Designing a nanobody against a restriction endonuclease S subunit

The target, restriction endonuclease subunit S from Bacteroidaceae (possibly a single domain): MGKPNVRIAECLECTSSTLQESEVSEVGTYPVYGANGIVGYLDSYNTSDEAIIYIVKDGSGVGSVAYVKGRCSATGTLNILTAQKDYSLQFLYYLLKVFNYDPYKTGMAIPHIYFKDYGKTKIFCPSYNVQLLYARMLVAIDTKLLTEEKYLYRLNCQKQYLLRQMFI

The starting nanobody: QVQLAESGGGLVQPGGSLRLSCSASGGIDSLDDVGWYRQAPGKQRELVASIGSNPKFGTNYADSVKGRFTISRDNVEKRVYLEMNNLKPEDTAVYYCNAIKDIKLYWGQGTQVTVSS

Computed backbone of the complex, before any changes:
Amino acid sequence: MGKPNVRIAECLECTSSTLQESEVSEVGTYPVYGANGIVGYLDSYNTSDEAIIYIVKDGSGVGSVAYVKGRCSATGTLNILTAQKDYSLQFLYYLLKVFNYDPYKTGMAIPHIYFKDYGKTKIFCPSYNVQLLYARMLVAIDTKLLTEEKYLYRLNCQKQYLLRQMFI
Amino acid sequence: QVQLAESGGGLVQPGGSLRLSCSASGGIDSLDDVGWYRQAPGKQRELVASIGSNPKFGTNYADSVKGRFTISRDNVEKRVYLEMNNLKPEDTAVYYCNAIKDIKLYWGQGTQVTVSS
Repeated sequence: MGKPNVRIAECLECTSSTLQESEVSEVGTYPVYGANGIVGYLDSYNTSDEAIIYIVKDGSGVGSVAYVKGRCSATGTLNILTAQKDYSLQFLYYLLKVFNYDPYKTGMAIPHIYFKDYGKTKIFCPSYNVQLLYARMLVAIDTKLLTEEKYLYRLNCQKQYLLRQMFI
Repeated sequence: QVQLAESGGGLVQPGGSLRLSCSASGGIDSLDDVGWYRQAPGKQRELVASIGSNPKFGTNYADSVKGRFTISRDNVEKRVYLEMNNLKPEDTAVYYCNAIKDIKLYWGQGTQVTVSS
């Protein structure tokens, strides 16, 4: 692993939303994301057509990171992150998943993080071509993990079925 | 051991089109990710496009080819294609099929694409 060479704020652009959950419907064309995932839908969107990263910036789930592709909206509980020129959003997504946000958490009852604080931290970014290769490899590994998790779930269901059949 | 085979290279005029094709021993469906790299004389090999099996992350393209090149997977023919449109002289390079399987990289022997008036 190379030495840290760039600040998070130099790799990512952060924007915020004022969208409230009270403005969201149960039906609509585009999903709306909040701290706990999809909170509803709207026929409008407040992100670009391209992919984004969002981070939960307050509450019990603070620091949770997701990668989202397609038109969507984010509520005010999220930071919306997009990649600067010459940085791979997919590579940065995986970096942020292992990033330690604990030093940047504030607030006693309701923890909060601010991009102005965690964005100052230096991270290691290799060349753009290397970022792309790492992203391809990490996505491939994650896809295999998801497949194995689904298989494990099916096996557990089969086991539970057999146990029920054997011990009436 | 994965063996990759490319086809579809050749000589074309600026503004022309070519379609590259990649196949694999054991089938392209067994691969975790398939991509196209290119290397022009005196330059480093660079990623042109890639396509994985996870729709969440989609396809990837180099900025220099966005809107002109399209990577696709054909599950019937068991091939990955690179459709190259509006070709420019700077697209002249050897194009390599590349695959990821079980965190290992595999390379084809390459196919020459030459764009010249």

The site is mostly helical. Target R136 sits at its center, forming a salt bridge with binder D33 and hydrogen bonds with binder Y37 and N98. Nearby, target K144 pairs with binder D32 and D102, while CDR3 covers target L133, M137 and I141. CDR2 reaches a patch that includes target Y67, Q90, Y93 and V139.

Numbering runs sequentially along each chain, not by an antibody scheme. Every structure and binding outcome here is computed, not measured. Each candidate mutates the parent, the best nanobody so far, which stays in place until beaten.

1. Would F57Y+I103V outcompete the parent for the target? No, it is predicted to lose. In the parent, F57 of CDR2 nestles among target Y67, Q90, Y93 and V139, and I103 of CDR3 rests on target I141. The candidate has no reliable modelled pose. An added hydroxyl may fit the patch poorly, or valine may fall short of I141.

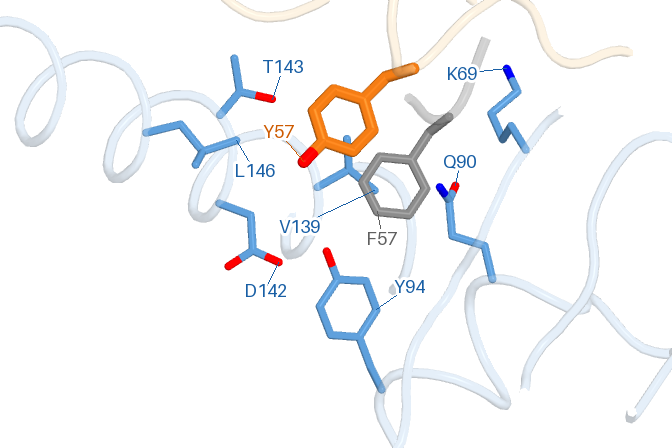
F57Y near target Q90, Y94 and V139, with the old side chain gray, the new one orange and target residues blue. These views use one predicted model apiece and draw its polar contacts as dashes; only those that persist from model to model count as bonds in the text.

2. How would D32Y+N98Q change engagement with the target? It weakens predicted engagement greatly. D32 in CDR1 forms a salt bridge with target K144, which neutral tyrosine cannot replace. N98 in CDR3 hydrogen-bonds to target R136, and the longer glutamine may misplace the amide. The candidate's placement is uncertain, so both explanations are inferences.

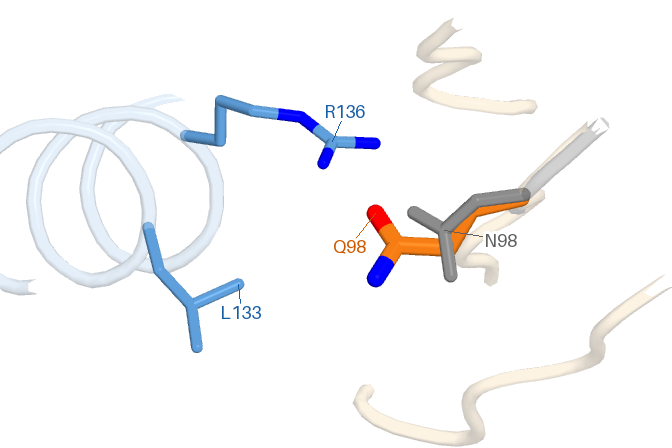
N98Q overlaid on the parent's pose, with target L133 and R136.

3. Could K56R+F57S give a tighter hold? No, the predicted hold is far looser, with no dependable pose. K56 in CDR2 leans on target Y67, and arginine keeps its charge but has a broader tip. Serine is much smaller than F57 and probably leaves the patch around target Y93 and V139 uncovered.

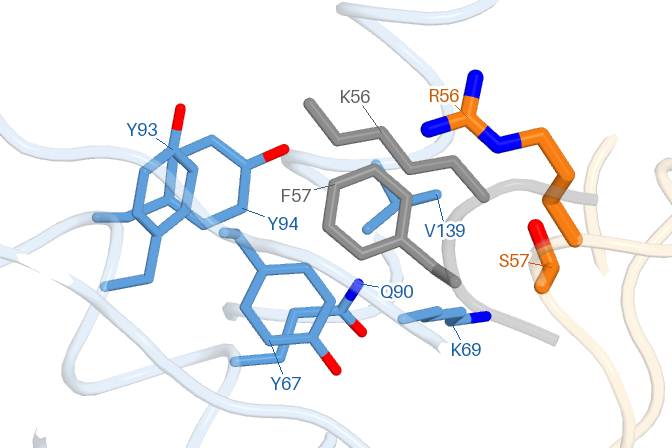
F57S and K56R with target Y67, K69, Q90, Y93, Y94 and V139.

4. How does S53L+F57W stack up against the parent? It falls far behind in predicted binding. S53 in CDR2 only grazes target T143, whereas F57 is well surrounded. Tryptophan's double ring may be too bulky there, although without a trustworthy pose its effect cannot be separated from the leucine's.

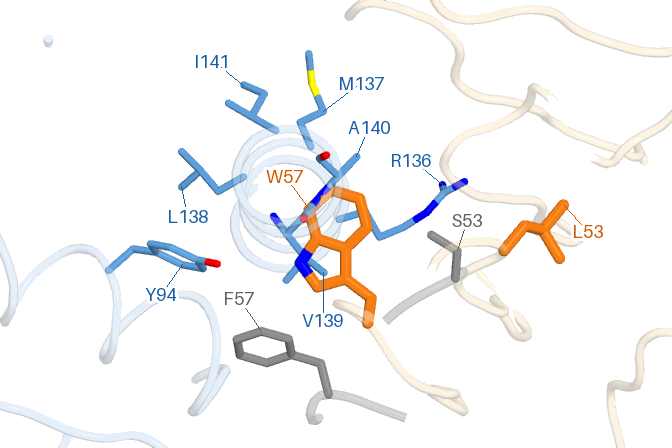
F57W and S53L overlaid on the parent's pose, with target Y94 and R136 through I141.

5. Does V34W+T59V help or harm binding? It harms predicted binding badly, and no convincing complex emerges. V34 in CDR1 just brushes target R136, and T59 in CDR2 does the same to target K69. Such faint contacts explain little, though tryptophan may disturb the nanobody's own packing.

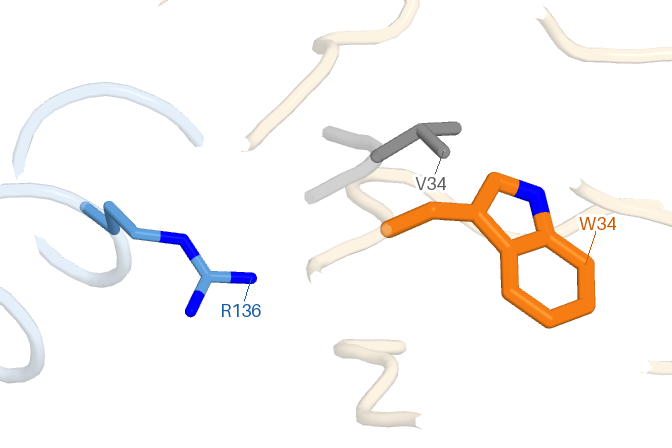
V34W with target R136.

6. Is D32E+G35K harmful or helpful? Very harmful, the prediction suggests, and the pose is unresolved. Glutamate keeps the charge that D32 offers target K144 but extends its reach. G35 in CDR1 lies at the edge of target R136, where lysine could bring both crowding and a repelling positive charge.

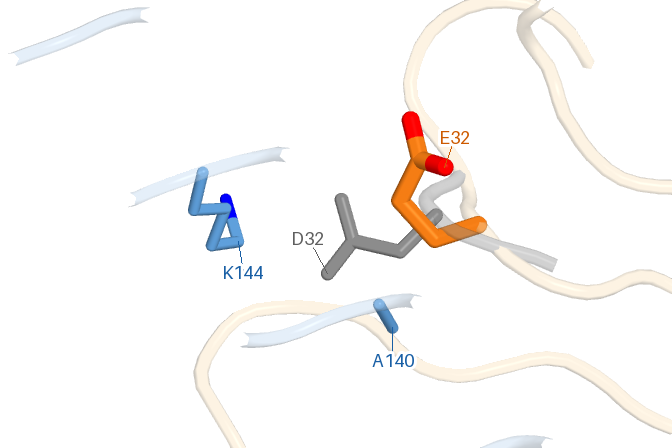
D32E overlaid on the parent's pose, with target A140 and K144.

7. Would S50N+F57M outcompete the parent? Yes, it is predicted to win by a wide margin. N50 in CDR2 lies against target R136, as serine did. M57 gives up the phenylalanine's contacts for one with target L146, and binder N54 loses its hydrogen bond and packing with target T143. These contacts do not explain the gain, though an amide may suit arginine and flexible methionine may let the loop settle. This candidate becomes the parent.

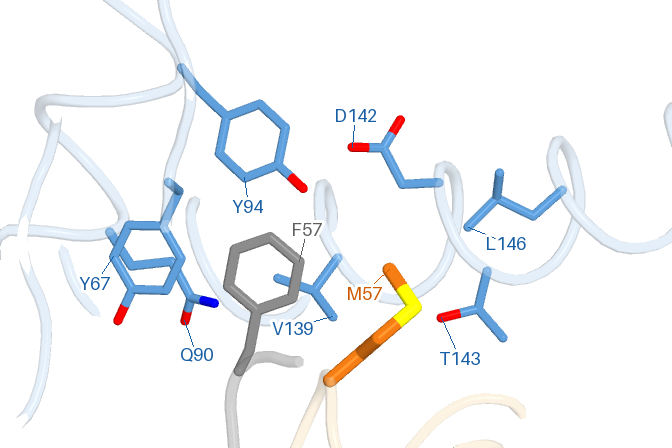
F57M with target Y67, Q90, Y94, V139, T143 and L146.

8. What would S53R+K56R do to engagement with the target? It sharply weakens modelled engagement. In the new parent, S53 skims target T143 and K56 skims target K69. The arginines have no reliable placement, but extra bulk and positive charge may be unwelcome near the target's lysines.

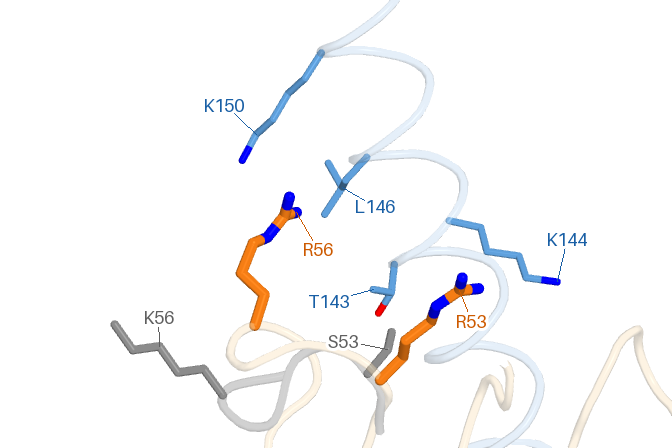
K56R and S53R overlaid on the parent's pose, with target T143, K144, L146 and K150.

9. Could N50S+K56I tighten the hold? No, a much looser hold is expected, and the binding position is unclear. Restoring serine removes the amide that rests against target R136, while isoleucine replaces a lysine that hardly meets target K69. The loss of N50 is a plausible cause, but it is not tested alone.

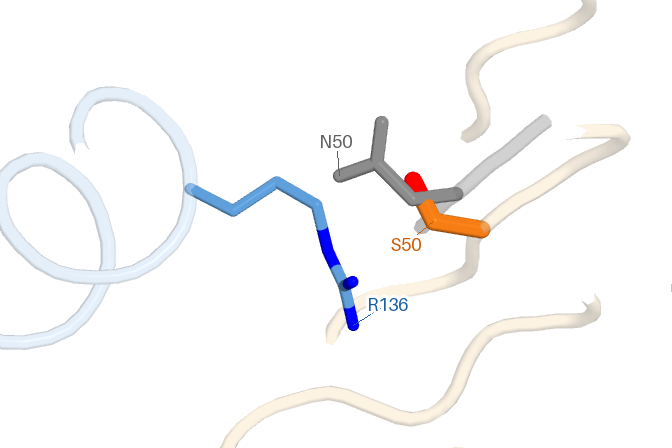
N50S with target R136.

10. How does I100L+L105F compare with the parent? It trails far behind in predicted binding. In CDR3, I100 touches target R136 and M137, but L100 keeps only M137. F105 retains the leucine's contacts with target L133 and M137 and adds R136. Elsewhere, binder L47 stops packing against R136, and binder D32 against target K144. The ring may unsettle the fit around R136, so a new contact need not mean a better interface.

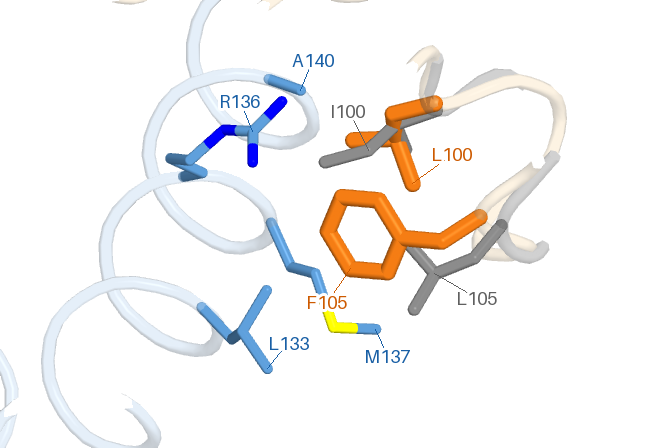
L105F and I100L with target L133, R136, M137 and A140.

11. Does N50D+I103V help or harm? It does considerable harm to predicted binding, leaving no credible pose. Aspartate looks like a natural partner for target R136, which N50 touches, but binder D33 already supplies that charge, and a second acid may be costly to bury. Valine again shortens the side chain facing target I141.

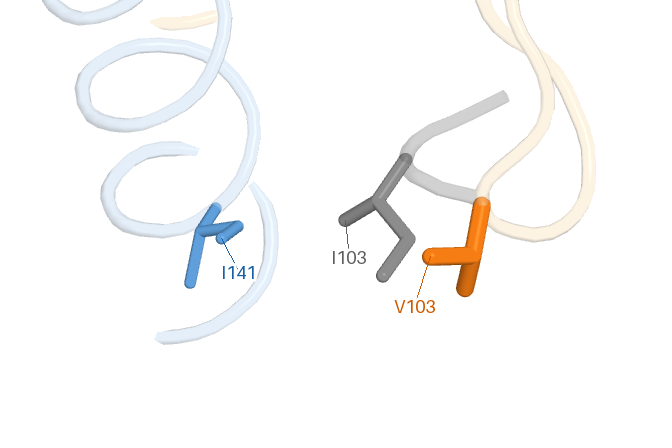
I103V overlaid on the parent's pose, with target I141.

12. Is N50Y+T59K harmful or helpful? Strongly harmful in the prediction, with no settled pose. Tyrosine may be too large for the space N50 occupies beside target R136. T59 now forms a backbone hydrogen bond with target K69. Lysine could keep such a bond in principle, but it would bring like charges together.

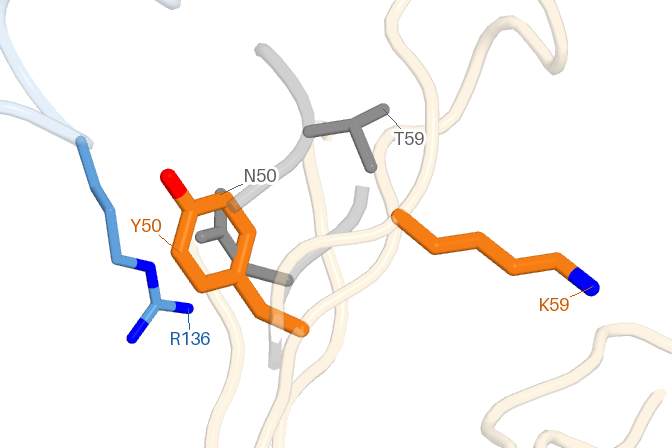
N50Y and T59K with target R136.

13. Would V34A+G35Q beat the parent to the target? No, it is predicted to lose heavily. Both CDR1 positions make only marginal contact with target R136, and the candidate cannot be placed with confidence. Alanine may loosen the nanobody's packing, while glutamine fills space that glycine leaves open for the arginine.

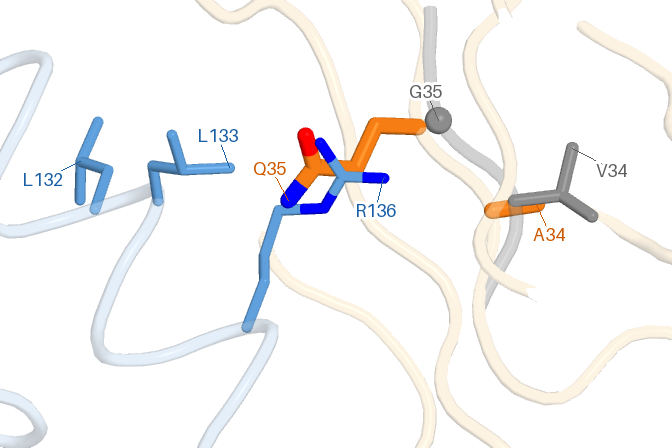
G35Q and V34A overlaid on the parent's pose, with target L132, L133 and R136.

14. How would G35Q+I100W alter engagement? Predicted engagement becomes far weaker, and the pose is again doubtful. G35 borders target R136, and I100 lies against R136 and M137. Enlarging both plausibly crowds the arginine. Each candidate that replaces G35 has lost, though always alongside another mutation.

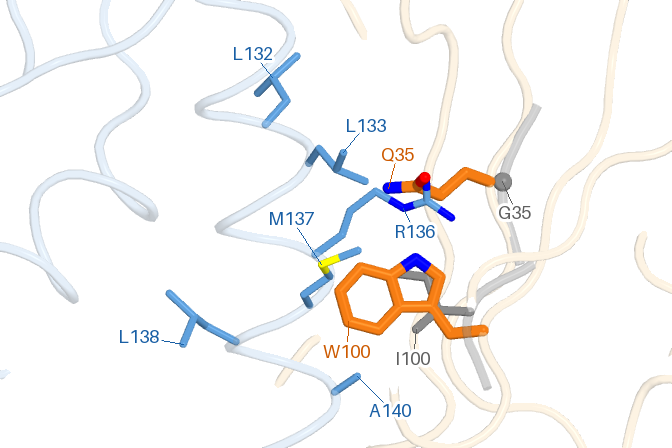
I100W and G35Q overlaid on the parent's pose, with target L132, L133, R136 and M137.

15. Could S53L+I103L give a tighter hold? Yes, the predicted hold is tighter. L103 keeps the isoleucine's contact with target I141 and also reaches M137, a good match of nonpolar surfaces. L53, like serine, only grazes target T143. CDR2 also sits closer, with N54 against T143, M57 against target Y67, and K56 making a backbone hydrogen bond with target K69. Either mutation could contribute, and both pass into the new parent.

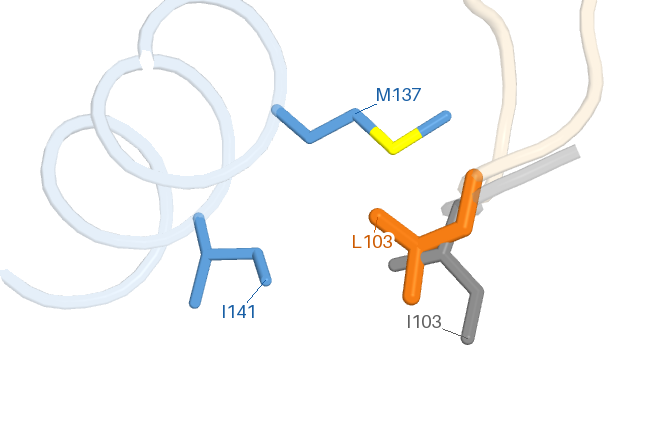
I103L with target M137 and I141.

16. How does L31A+K56I stack up against the parent? It comes out ahead in predicted binding and is kept. Position 31 in CDR1 has no consistent target contact before or after. I56 trades the backbone bond with target K69 for packing against target Y67, whose ring suits a nonpolar neighbor. Binder N54 gains contact with target V139 and regains its hydrogen bond to T143, and M57 reaches target Q90. K56I also appears in candidate 9, so its value probably depends on the accompanying residues.

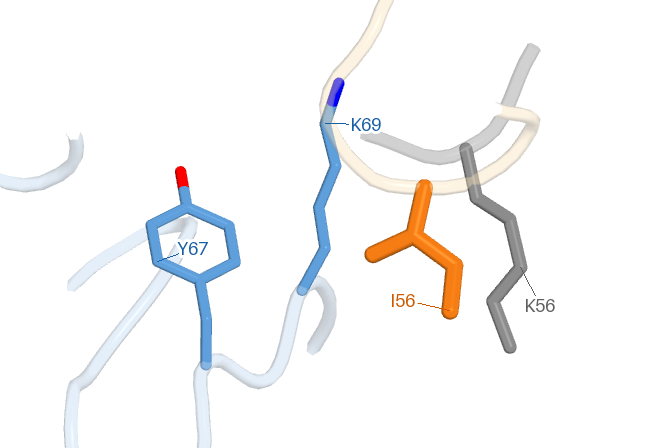
K56I with target Y67 and K69.

The best design carries L31A+S50N+S53L+K56I+F57M+I103L. It is predicted to bind far better than the starting nanobody, with a confidently modelled interface.

Its sequence: QVQLAESGGGLVQPGGSLRLSCSASGGIDSADDVGWYRQAPGKQRELVANIGLNPIMGTNYADSVKGRFTISRDNVEKRVYLEMNNLKPEDTAVYYCNAIKDLKLYWGQGTQVTVSS

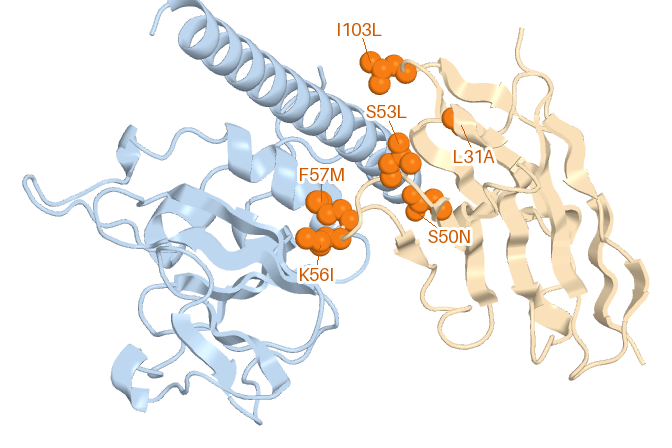
The final complex, with the target pale blue, the binder pale orange and the side chains that differ from the start as orange spheres.

What does this target want from a binder? The predictions favor a close-fitting cradle for target R136: acidic D33, hydrogen-bonding Y37 and N98, a modest amide at 50, aliphatic L47 and I100, and glycine left at 35. They also favor aspartates at binder 32 and 102 for target K144, and leucine at 105 against target L133 and M137. Leucine at 103 accompanies a gain, although its contacts do not persist in the final model.

In CDR2, the predictions favor nonpolar, non-aromatic side chains: I56 on target Y67, and M57 among target Y67, Q90, Y93, Y94 and V139. Polar links complete the interface, from binder N54, T59, N60 and K66 to target T143, K69, Q90 and E50, respectively.

The predictions disfavor added bulk around R136, added positive charge near it or the target's lysines, valine at 103, and tyrosine, tryptophan or serine at 57. Every candidate changes two positions, so these preferences are inferred from pairs.